Engineer: The target is a cupin domain-containing protein from Natrialbaceae: MGSTSDQLAELAGEVFEFADLIDYQTGSIVSRTLVDEEAATLTVFALDDGQTISEHSAPHEATLQVLDGTGRVRIEDETYDLEAGEGIVFPANVPHAVEAPSRFKMLLTMIR

The starting binder is a nanobody, numbered sequentially along its chain: QVKLEESGGGLVQAGRSLRLSCAASEHLSRFDNMGWFRQAPGKERESVAVIFPVPDIPSYADSVKGRFTISRDNAKKTLYLQMNSLKPEDTAVYYCAAIEYTGTRWDSWGQGTQVTVSS

Predicted starting complex, target first:
Amino acid sequence: MGSTSDQLAELAGEVFEFADLIDYQTGSIVSRTLVDEEAATLTVFALDDGQTISEHSAPHEATLQVLDGTGRVRIEDETYDLEAGEGIVFPANVPHAVEAPSRFKMLLTMIR
Amino acid sequence: QVKLEESGGGLVQAGRSLRLSCAASEHLSRFDNMGWFRQAPGKERESVAVIFPVPDIPSYADSVKGRFTISRDNAKKTLYLQMNSLKPEDTAVYYCAAIEYTGTRWDSWGQGTQVTVSS
Repeated sequence: MGSTSDQLAELAGEVFEFADLIDYQTGSIVSRTLVDEEAATLTVFALDDGQTISEHSAPHEATLQVLDGTGRVRIEDETYDLEAGEGIVFPANVPHAVEAPSRFKMLLTMIR
Repeated sequence: QVKLEESGGGLVQAGRSLRLSCAASEHLSRFDNMGWFRQAPGKERESVAVIFPVPDIPSYADSVKGRFTISRDNAKKTLYLQMNSLKPEDTAVYYCAAIEYTGTRWDSWGQGTQVTVSS
């Protein structure tokens, strides 16, 4: 199947925290693709202070869930601050950006 | 073990361009992230440009937006950094870096290539 789909198999039958699947690294963004299938992707991100994922759009909806810290999201001209446990949906074909005024981790889910 | 090797650095006058190349020993699909970092004398290493393979979107440091472009050529197993309108502040050792599939941090690094921009 997808080249990354086996990552979750290693966690089968074990309780884990999604935030523990990825580490912050100074001055950068780190991502880890947990699932990459035709129907869906699941990707965890860790953004250090001041990092951004530049504005873009995609043809599919995506759900962002904050796993650790507080994230900032811009959708078109609106800005939203999200705490751990909160989420937001990026609509298909709408410009959006992700910003880390302070470091945070997130899970990005996309259904195609 | 994945190997990354940078090339294309050198001495250049401000306002000119350089293109850095990073040759990988493995197919680029082996990496979730690839990117360029730089370290100026006496400073911490900083991210310059990063691409994420899913979703495939570039992220740039504010200081280089509009001037630098990251790209890759999977057939050649090569990552590029096109650096236009170079400034003396861009002087640094530039490193290619990657996160291997299933990795949790930037663990694959090249040896670095020096870029020196003279005024």

Analyst: All structures and binding effects here are computed rather than measured, and could be mistaken.

Engineer: The first design makes S59K in CDR2, with Y101G and T102K in CDR3. Ser59 hydrogen-bonds to the backbone of target Thr52, Tyr101 lies against target Ser3, Thr4 and Gln7, and Thr102 has no steady partner. True or false: it is predicted to bind less tightly than our reference, the starting nanobody.

Analyst: True, it is predicted to bind less tightly. No reliable binding arrangement emerges, so the contacts cannot say which mutation is responsible.

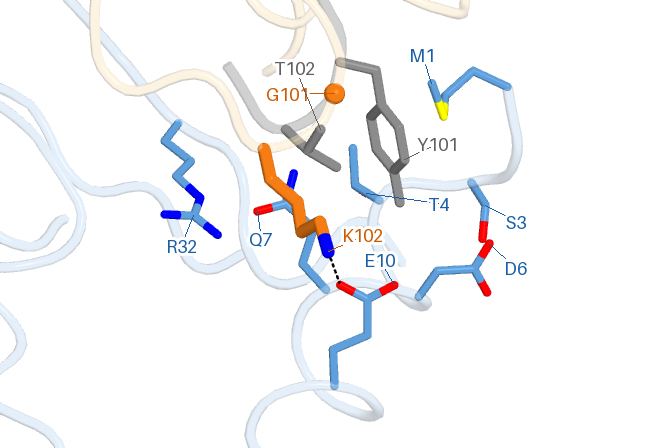
Y101G and T102K near target Ser3, Thr4 and Gln7, with old side chains gray, new ones orange and target residues blue. Dashes in these pictures mark polar contacts in a single prediction; the discussion ignores those that don't recur across predictions.

Engineer: Next come V54A and P58L in CDR2. Val54 rests on target Thr41, and Pro58 grazes target Ser54. Would one anticipate poorer predicted binding?

Analyst: No, far better binding is predicted, and this becomes the reference. Ala54 has no steady contact, but Leu58 forms a backbone-to-backbone hydrogen bond with target Ser54. Proline lacks an amide hydrogen, so replacing it plausibly allows that pairing, though the smaller alanine may contribute too.

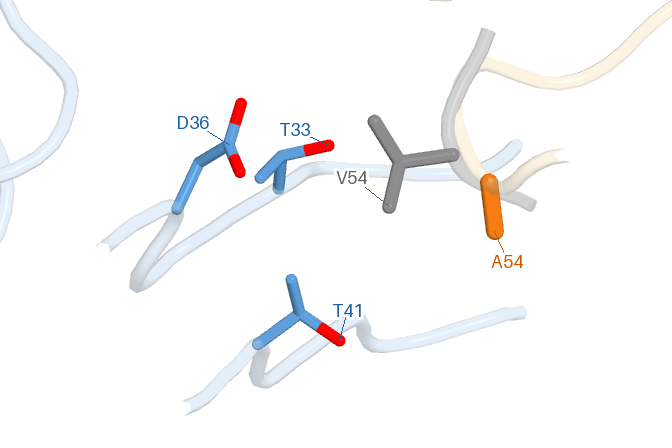
V54A beside target Thr33, Asp36 and Thr41.

Engineer: Would you expect N33M, F52S and R105T to help engagement? Asn33 in CDR1 hydrogen-bonds to target Ser31, Phe52 covers target Ile29, Ser31 and Phe45, and Arg105 brushes target Gln25.

Analyst: No, they should hinder it greatly, and the model finds no convincing complex. Losing both a polar anchor and an aromatic ring on a hydrophobic patch is a likely cause.

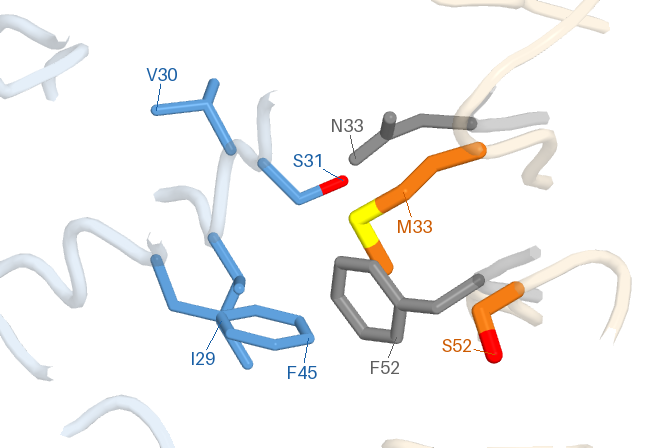
N33M and F52S with target Ile29, Ser31 and Phe45.

Engineer: Ile57 sits against target Ile53 and His56. True or false: I57M is predicted to bind less tightly than the reference.

Analyst: False; predicted binding is roughly equal, so the reference stays. The longer, flexible methionine also reaches target Phe45 and Leu108, but binder Trp106 loses contacts with target Gln25 and Ile29, which may offset that.

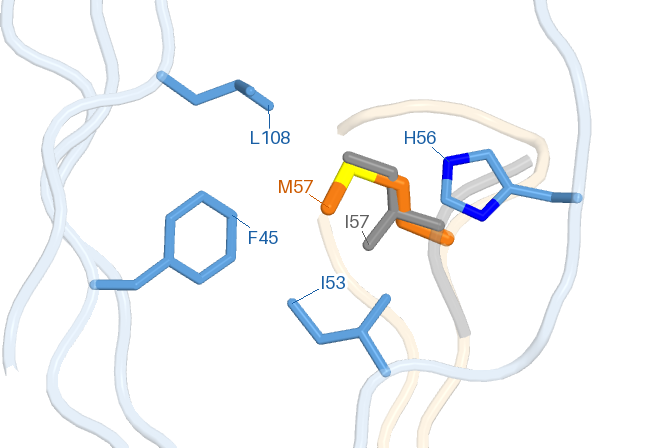
I57M among target Phe45, Ile53, His56 and Leu108.

Engineer: Now D56E, I57K and L58P. Asp56 skims target His56 and Ser57, Ile57 leans on target Ile53 and His56, and Leu58 pairs with the backbone of target Ser54. Would one anticipate weaker predicted binding?

Analyst: Yes, far weaker binding is predicted, with no dependable placement on the target. Lysine brings a charge to a largely hydrophobic site, and proline removes the amide hydrogen again; either could be costly.

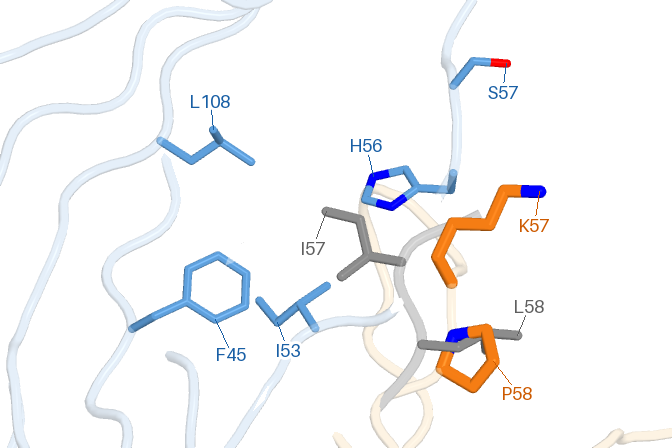
I57K and L58P near target Phe45, Ile53 and His56.

Engineer: Would you expect S59K alone to help, given that Ser59 bonds to the backbone of target Thr52?

Analyst: No, it is expected to hinder binding severely. Lys59 keeps that bond and reaches target Ile29, but binder Leu58 loses its pairing with target Ser54, and binder Ile57 leaves target His56. The long side chain seems to push CDR2 out of position.

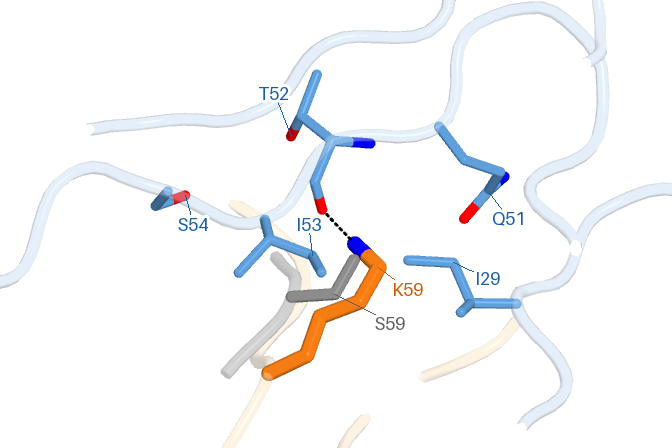
S59K beside target Ile29, Thr52 and Ser54.

Engineer: Take Y101G, T102G and W106Y. Tyr101 rests on target Ser3 and Thr4, and Thr102 has no regular contact. Trp106 lies on target Gln25 and Val30 and hydrogen-bonds to Gln25, Ser28 and Ile29. True or false: this design is predicted to bind less tightly.

Analyst: True, weaker binding is predicted. Tyr106 keeps the Gln25 and Val30 contacts but loses the bonds to Ser28 and Ile29, while the glycines hardly reach the target. Lost contacts and a floppier CDR3 could both matter.

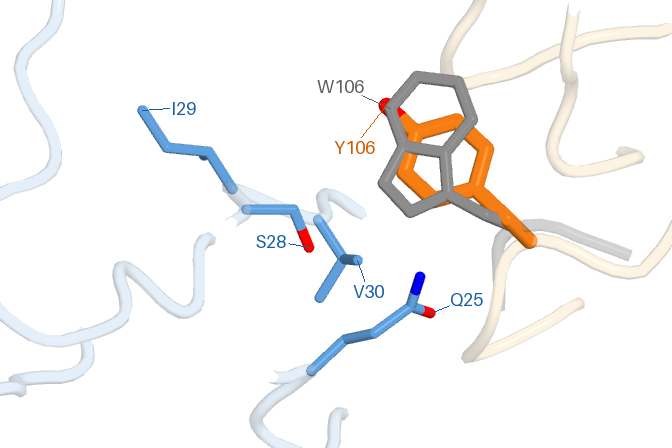
W106Y with target Gln25, Ser28, Ile29 and Val30.

Engineer: Asp32 in CDR1 hydrogen-bonds to the backbone of target Thr33. Would D32E be expected to bind less well?

Analyst: No, comparable binding is predicted, and the reference is unchanged. Glu32 adds bonds to target Ser31 and Thr33, but binder Asn33 no longer packs against Ser31, and binder Trp106 loses its bond to target Ile29. The trade appears even.

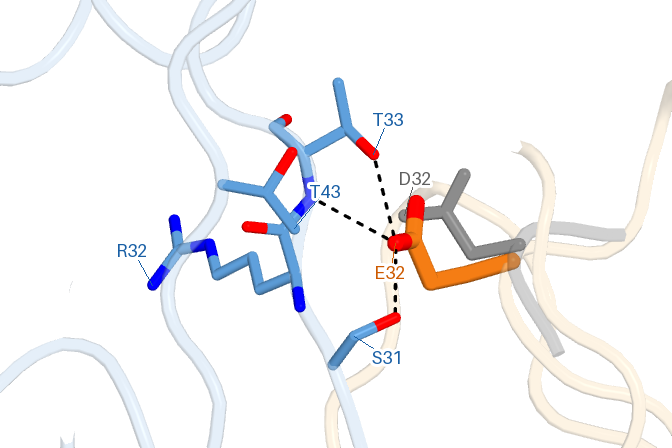
D32E along target Ser31, Arg32 and Thr33.

Engineer: Would you expect N33Q, S59Q and R105T to help? Asn33 bonds to target Ser31, Ser59 bonds to target Thr52, and Arg105 only just meets target Gln25.

Analyst: No, they should hinder engagement greatly. The glutamines keep the old bonds and add others, Gln33 to target Ile29 and Gln59 to target Gln51. Yet binder Leu58 loses target Ser54, and Trp106 loses its bonds to target Ser28 and Ile29. As with S59K, extra length may displace neighboring anchors.

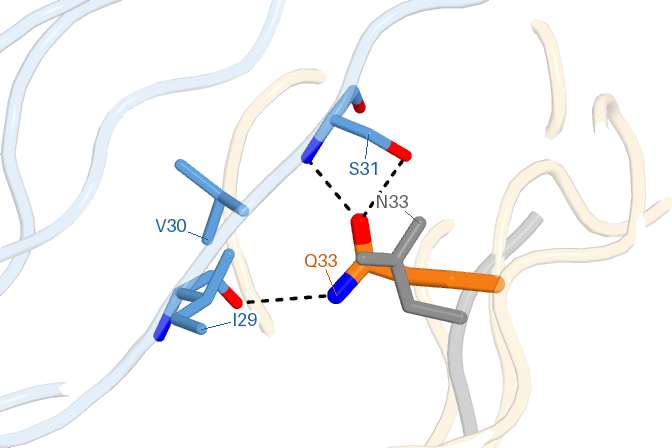
N33Q beside target Ile29, Val30 and Ser31.

Engineer: Consider N33R, D56G and L58V. Asn33 holds target Ser31, Asp56 lightly touches target His56 and Ser57, and Leu58 pairs with target Ser54. True or false: modelled binding is less tight.

Analyst: True, it is predicted to be much less tight, and no trustworthy complex forms. Arginine may be too large for the space beside Ser31, but the other mutations could share the blame.

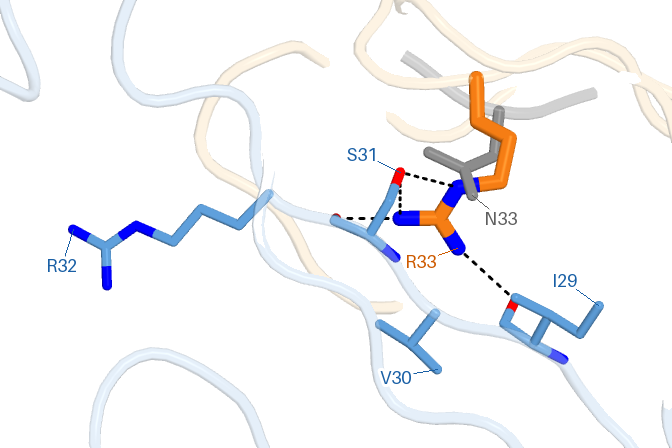
N33R near target Ile29, Val30, Ser31 and Arg32.

Engineer: What about Y101N with T104N? Tyr101 lies on target Ser3 and Thr4, and Thr104 on target Arg32. Would one anticipate poorer computed binding?

Analyst: No, better binding is predicted, making this the reference. Asn101 bonds through its backbone to target Gln7, while Asn104 only skims target Leu21 and Val30. The aromatic ring is evidently dispensable, though these sparse contacts do not fully explain the gain.

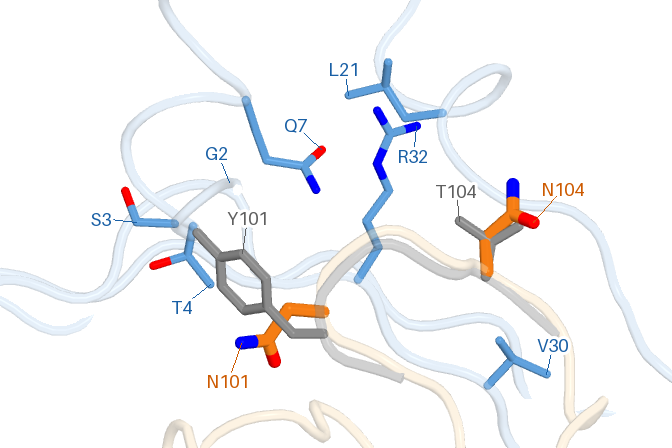
Y101N and T104N with target Ser3, Thr4, Gln7, Leu21 and Arg32.

Engineer: Then P53I, I57M and N101R. Pro53 has no steady partner, Ile57 now touches target Phe45, Ile53 and His56, and Asn101 bonds to target Gln7. Would you expect these to help?

Analyst: Yes, they should help, and they are carried forward. Arg101 keeps the Gln7 bond and adds a salt bridge to target Asp36. Met57 extends to target Leu108, while binder Ile53 makes no lasting contact. I57M alone was neutral earlier, so the salt bridge is an attractive explanation, but it is not isolated.

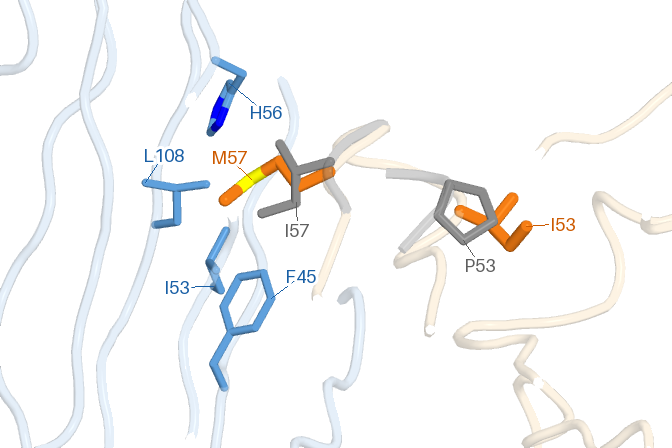
I57M and P53I with target Phe45, Ile53, His56 and Leu108.

Engineer: In this reference, Arg105 rests on target Gln25 and Trp106 on target Val30. True or false: R105Q with W106M is predicted to bind less tightly.

Analyst: True, its predicted binding is far less tight. Gln105 scarcely reaches Gln25, and Met106 contacts Gln25 instead of Val30. Binder Ile99 loses Val30 too. The broad tryptophan ring may help seat CDR3, although the arginine could also matter.

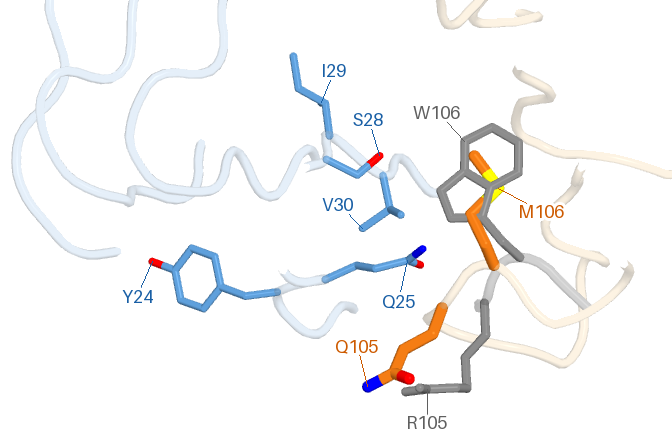
W106M and R105Q near target Gln25, Ser28 and Val30.

Engineer: Ile99 in CDR3 sits against target Val30. Would I99V be expected to bind less well?

Analyst: No, better binding is predicted, so it joins the reference. Val99 merely brushes target Ser31, but binder Trp106 regains its hydrogen bond to the backbone of target Ile29. Trimming one carbon may give the tryptophan room to settle.

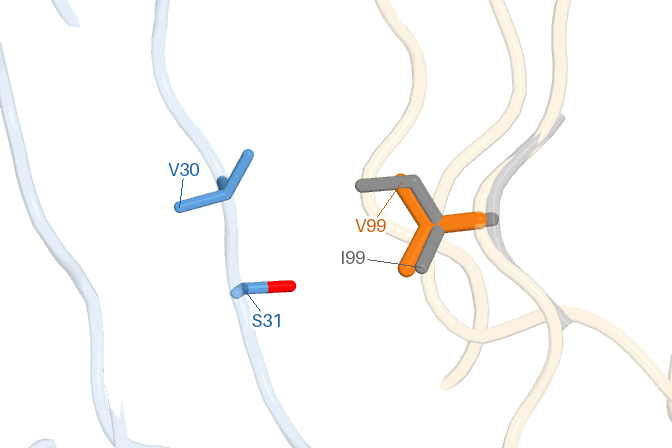
I99V beside target Val30 and Ser31.

Engineer: Would you expect D32Y, F52L and S59Y to help? Asp32 contacts target Arg32 and Thr33, Phe52 covers target Ile29, Ser31 and Phe45, and Ser59 bonds to target Thr52.

Analyst: No, they are expected to hinder binding greatly, and no credible arrangement is found. Tyrosine may crowd position 59, as lysine seemed to, while leucine offers less surface than phenylalanine. Their effects cannot be separated here.

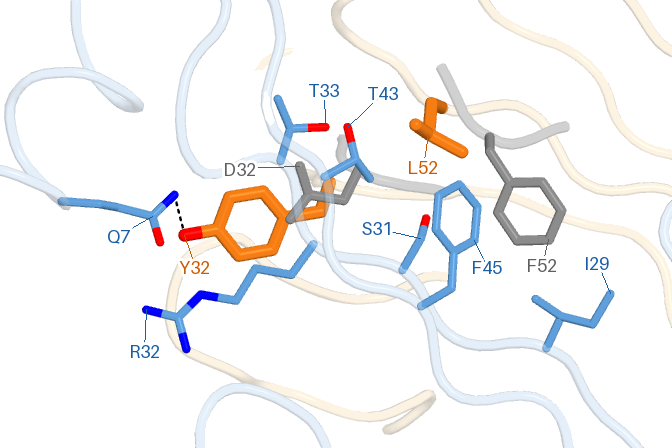
D32Y and F52L near target Ile29, Ser31, Arg32, Thr33 and Phe45.

Engineer: Now L58T and R101L. Leu58 bonds through its backbone to target Ser54. Arg101 hydrogen-bonds to target Gly2 and Gln7 and forms the salt bridge with Asp36. True or false: this design is predicted to bind less tightly.

Analyst: True, computed binding is weaker. Thr58 preserves the Ser54 bonds. Leu101 keeps Gln7 and touches target Ser3, but loses Gly2 and Asp36. That points toward the missing arginine, without clearing the threonine.

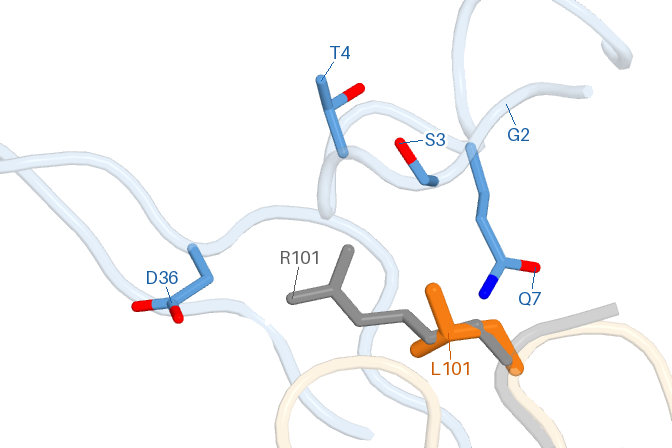
R101L with target Gly2, Ser3, Gln7 and Asp36.

Engineer: Another design pairs A54L with R101K. Ala54 now nestles against target Thr33 and Asp36, and Arg101 reaches target Gly2, Gln7 and Asp36. Would one anticipate weaker modelled binding?

Analyst: Yes, weaker binding is predicted. Leu54 touches only Asp36, and Lys101 retains only the backbone bond to Gln7. Positive charge alone may not replace arginine's longer reach and forked tip, or the bulkier leucine may obstruct the approach to Asp36.

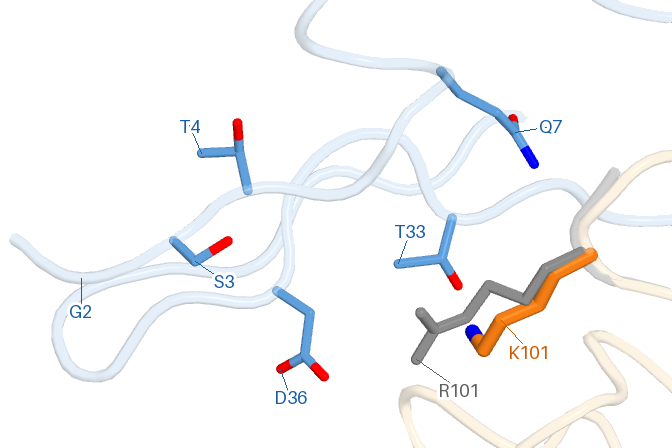
R101K with target Gly2, Gln7, Thr33 and Asp36.

Engineer: Would you expect N33W, A54N and S59N to help? Asn33 bonds to the side chain and backbone of target Ser31, Ala54 meets target Thr33 and Asp36, and Ser59 bonds to target Thr52.

Analyst: No, they should hinder engagement greatly. Trp33 spreads over target Ile29, Val30 and Phe45 but loses the bond to Ser31's backbone, and binder Phe52 loses Ile29. Asn54 leaves its old partners, though Asn59 adds a bond to target Gln51. The larger residues seem to disturb a close fit.

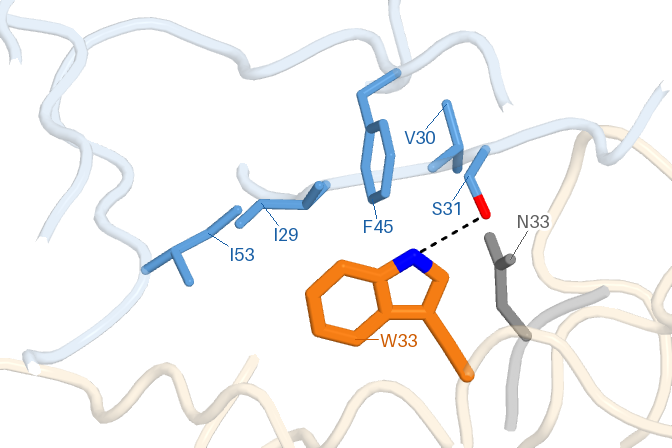
N33W with target Ile29, Val30, Ser31 and Phe45.

Engineer: Which design comes out best overall?

Analyst: The one carrying P53I, V54A, I57M, P58L, I99V, Y101R and T104N, predicted to bind far better than the start: QVKLEESGGGLVQAGRSLRLSCAASEHLSRFDNMGWFRQAPGKERESVAVIFIAPDMLSYADSVKGRFTISRDNAKKTLYLQMNSLKPEDTAVYYCAAVERTGNRWDSWGQGTQVTVSS

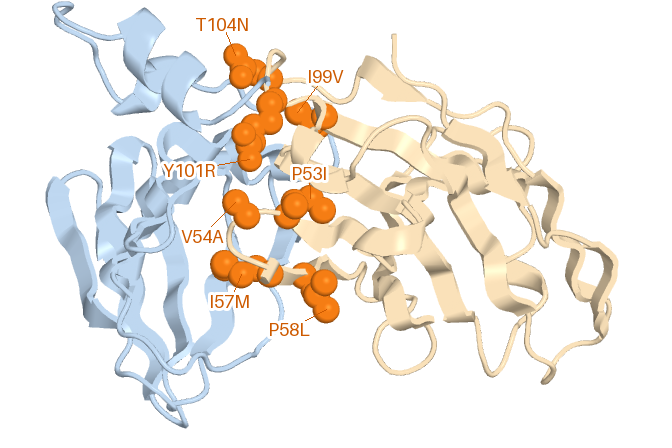
The final complex, with the target pale blue, the binder pale orange and side chains that differ from the start as orange spheres.

Engineer: What does this target want from a binder?

Analyst: The predictions favor hydrophobic cover from CDR2: aromatic Phe52 over target Ile29 and Phe45, and methionine or isoleucine at 57 against target Ile53 and His56. Beside these, they favor a free backbone amide at 58 to pair with target Ser54, and a small serine at 59 bonding to target Thr52. Alanine suits 54, next to target Thr33 and Asp36.

In CDR1, they favor compact Asn33 bonding to target Ser31, with either acidic residue at 32. In CDR3, they favor Arg101 reaching target Asp36, and Trp106 bonding to target Gln25 and Ile29, with valine rather than isoleucine at 99.

They argue against larger residues at 33, 54 and 59, lysine at 57, proline at 58, and replacing Phe52 or Trp106, though of these only the warning at 59 rests on a single mutation. Added contacts tend not to improve predicted binding when they cost existing hydrogen bonds to the target's backbone.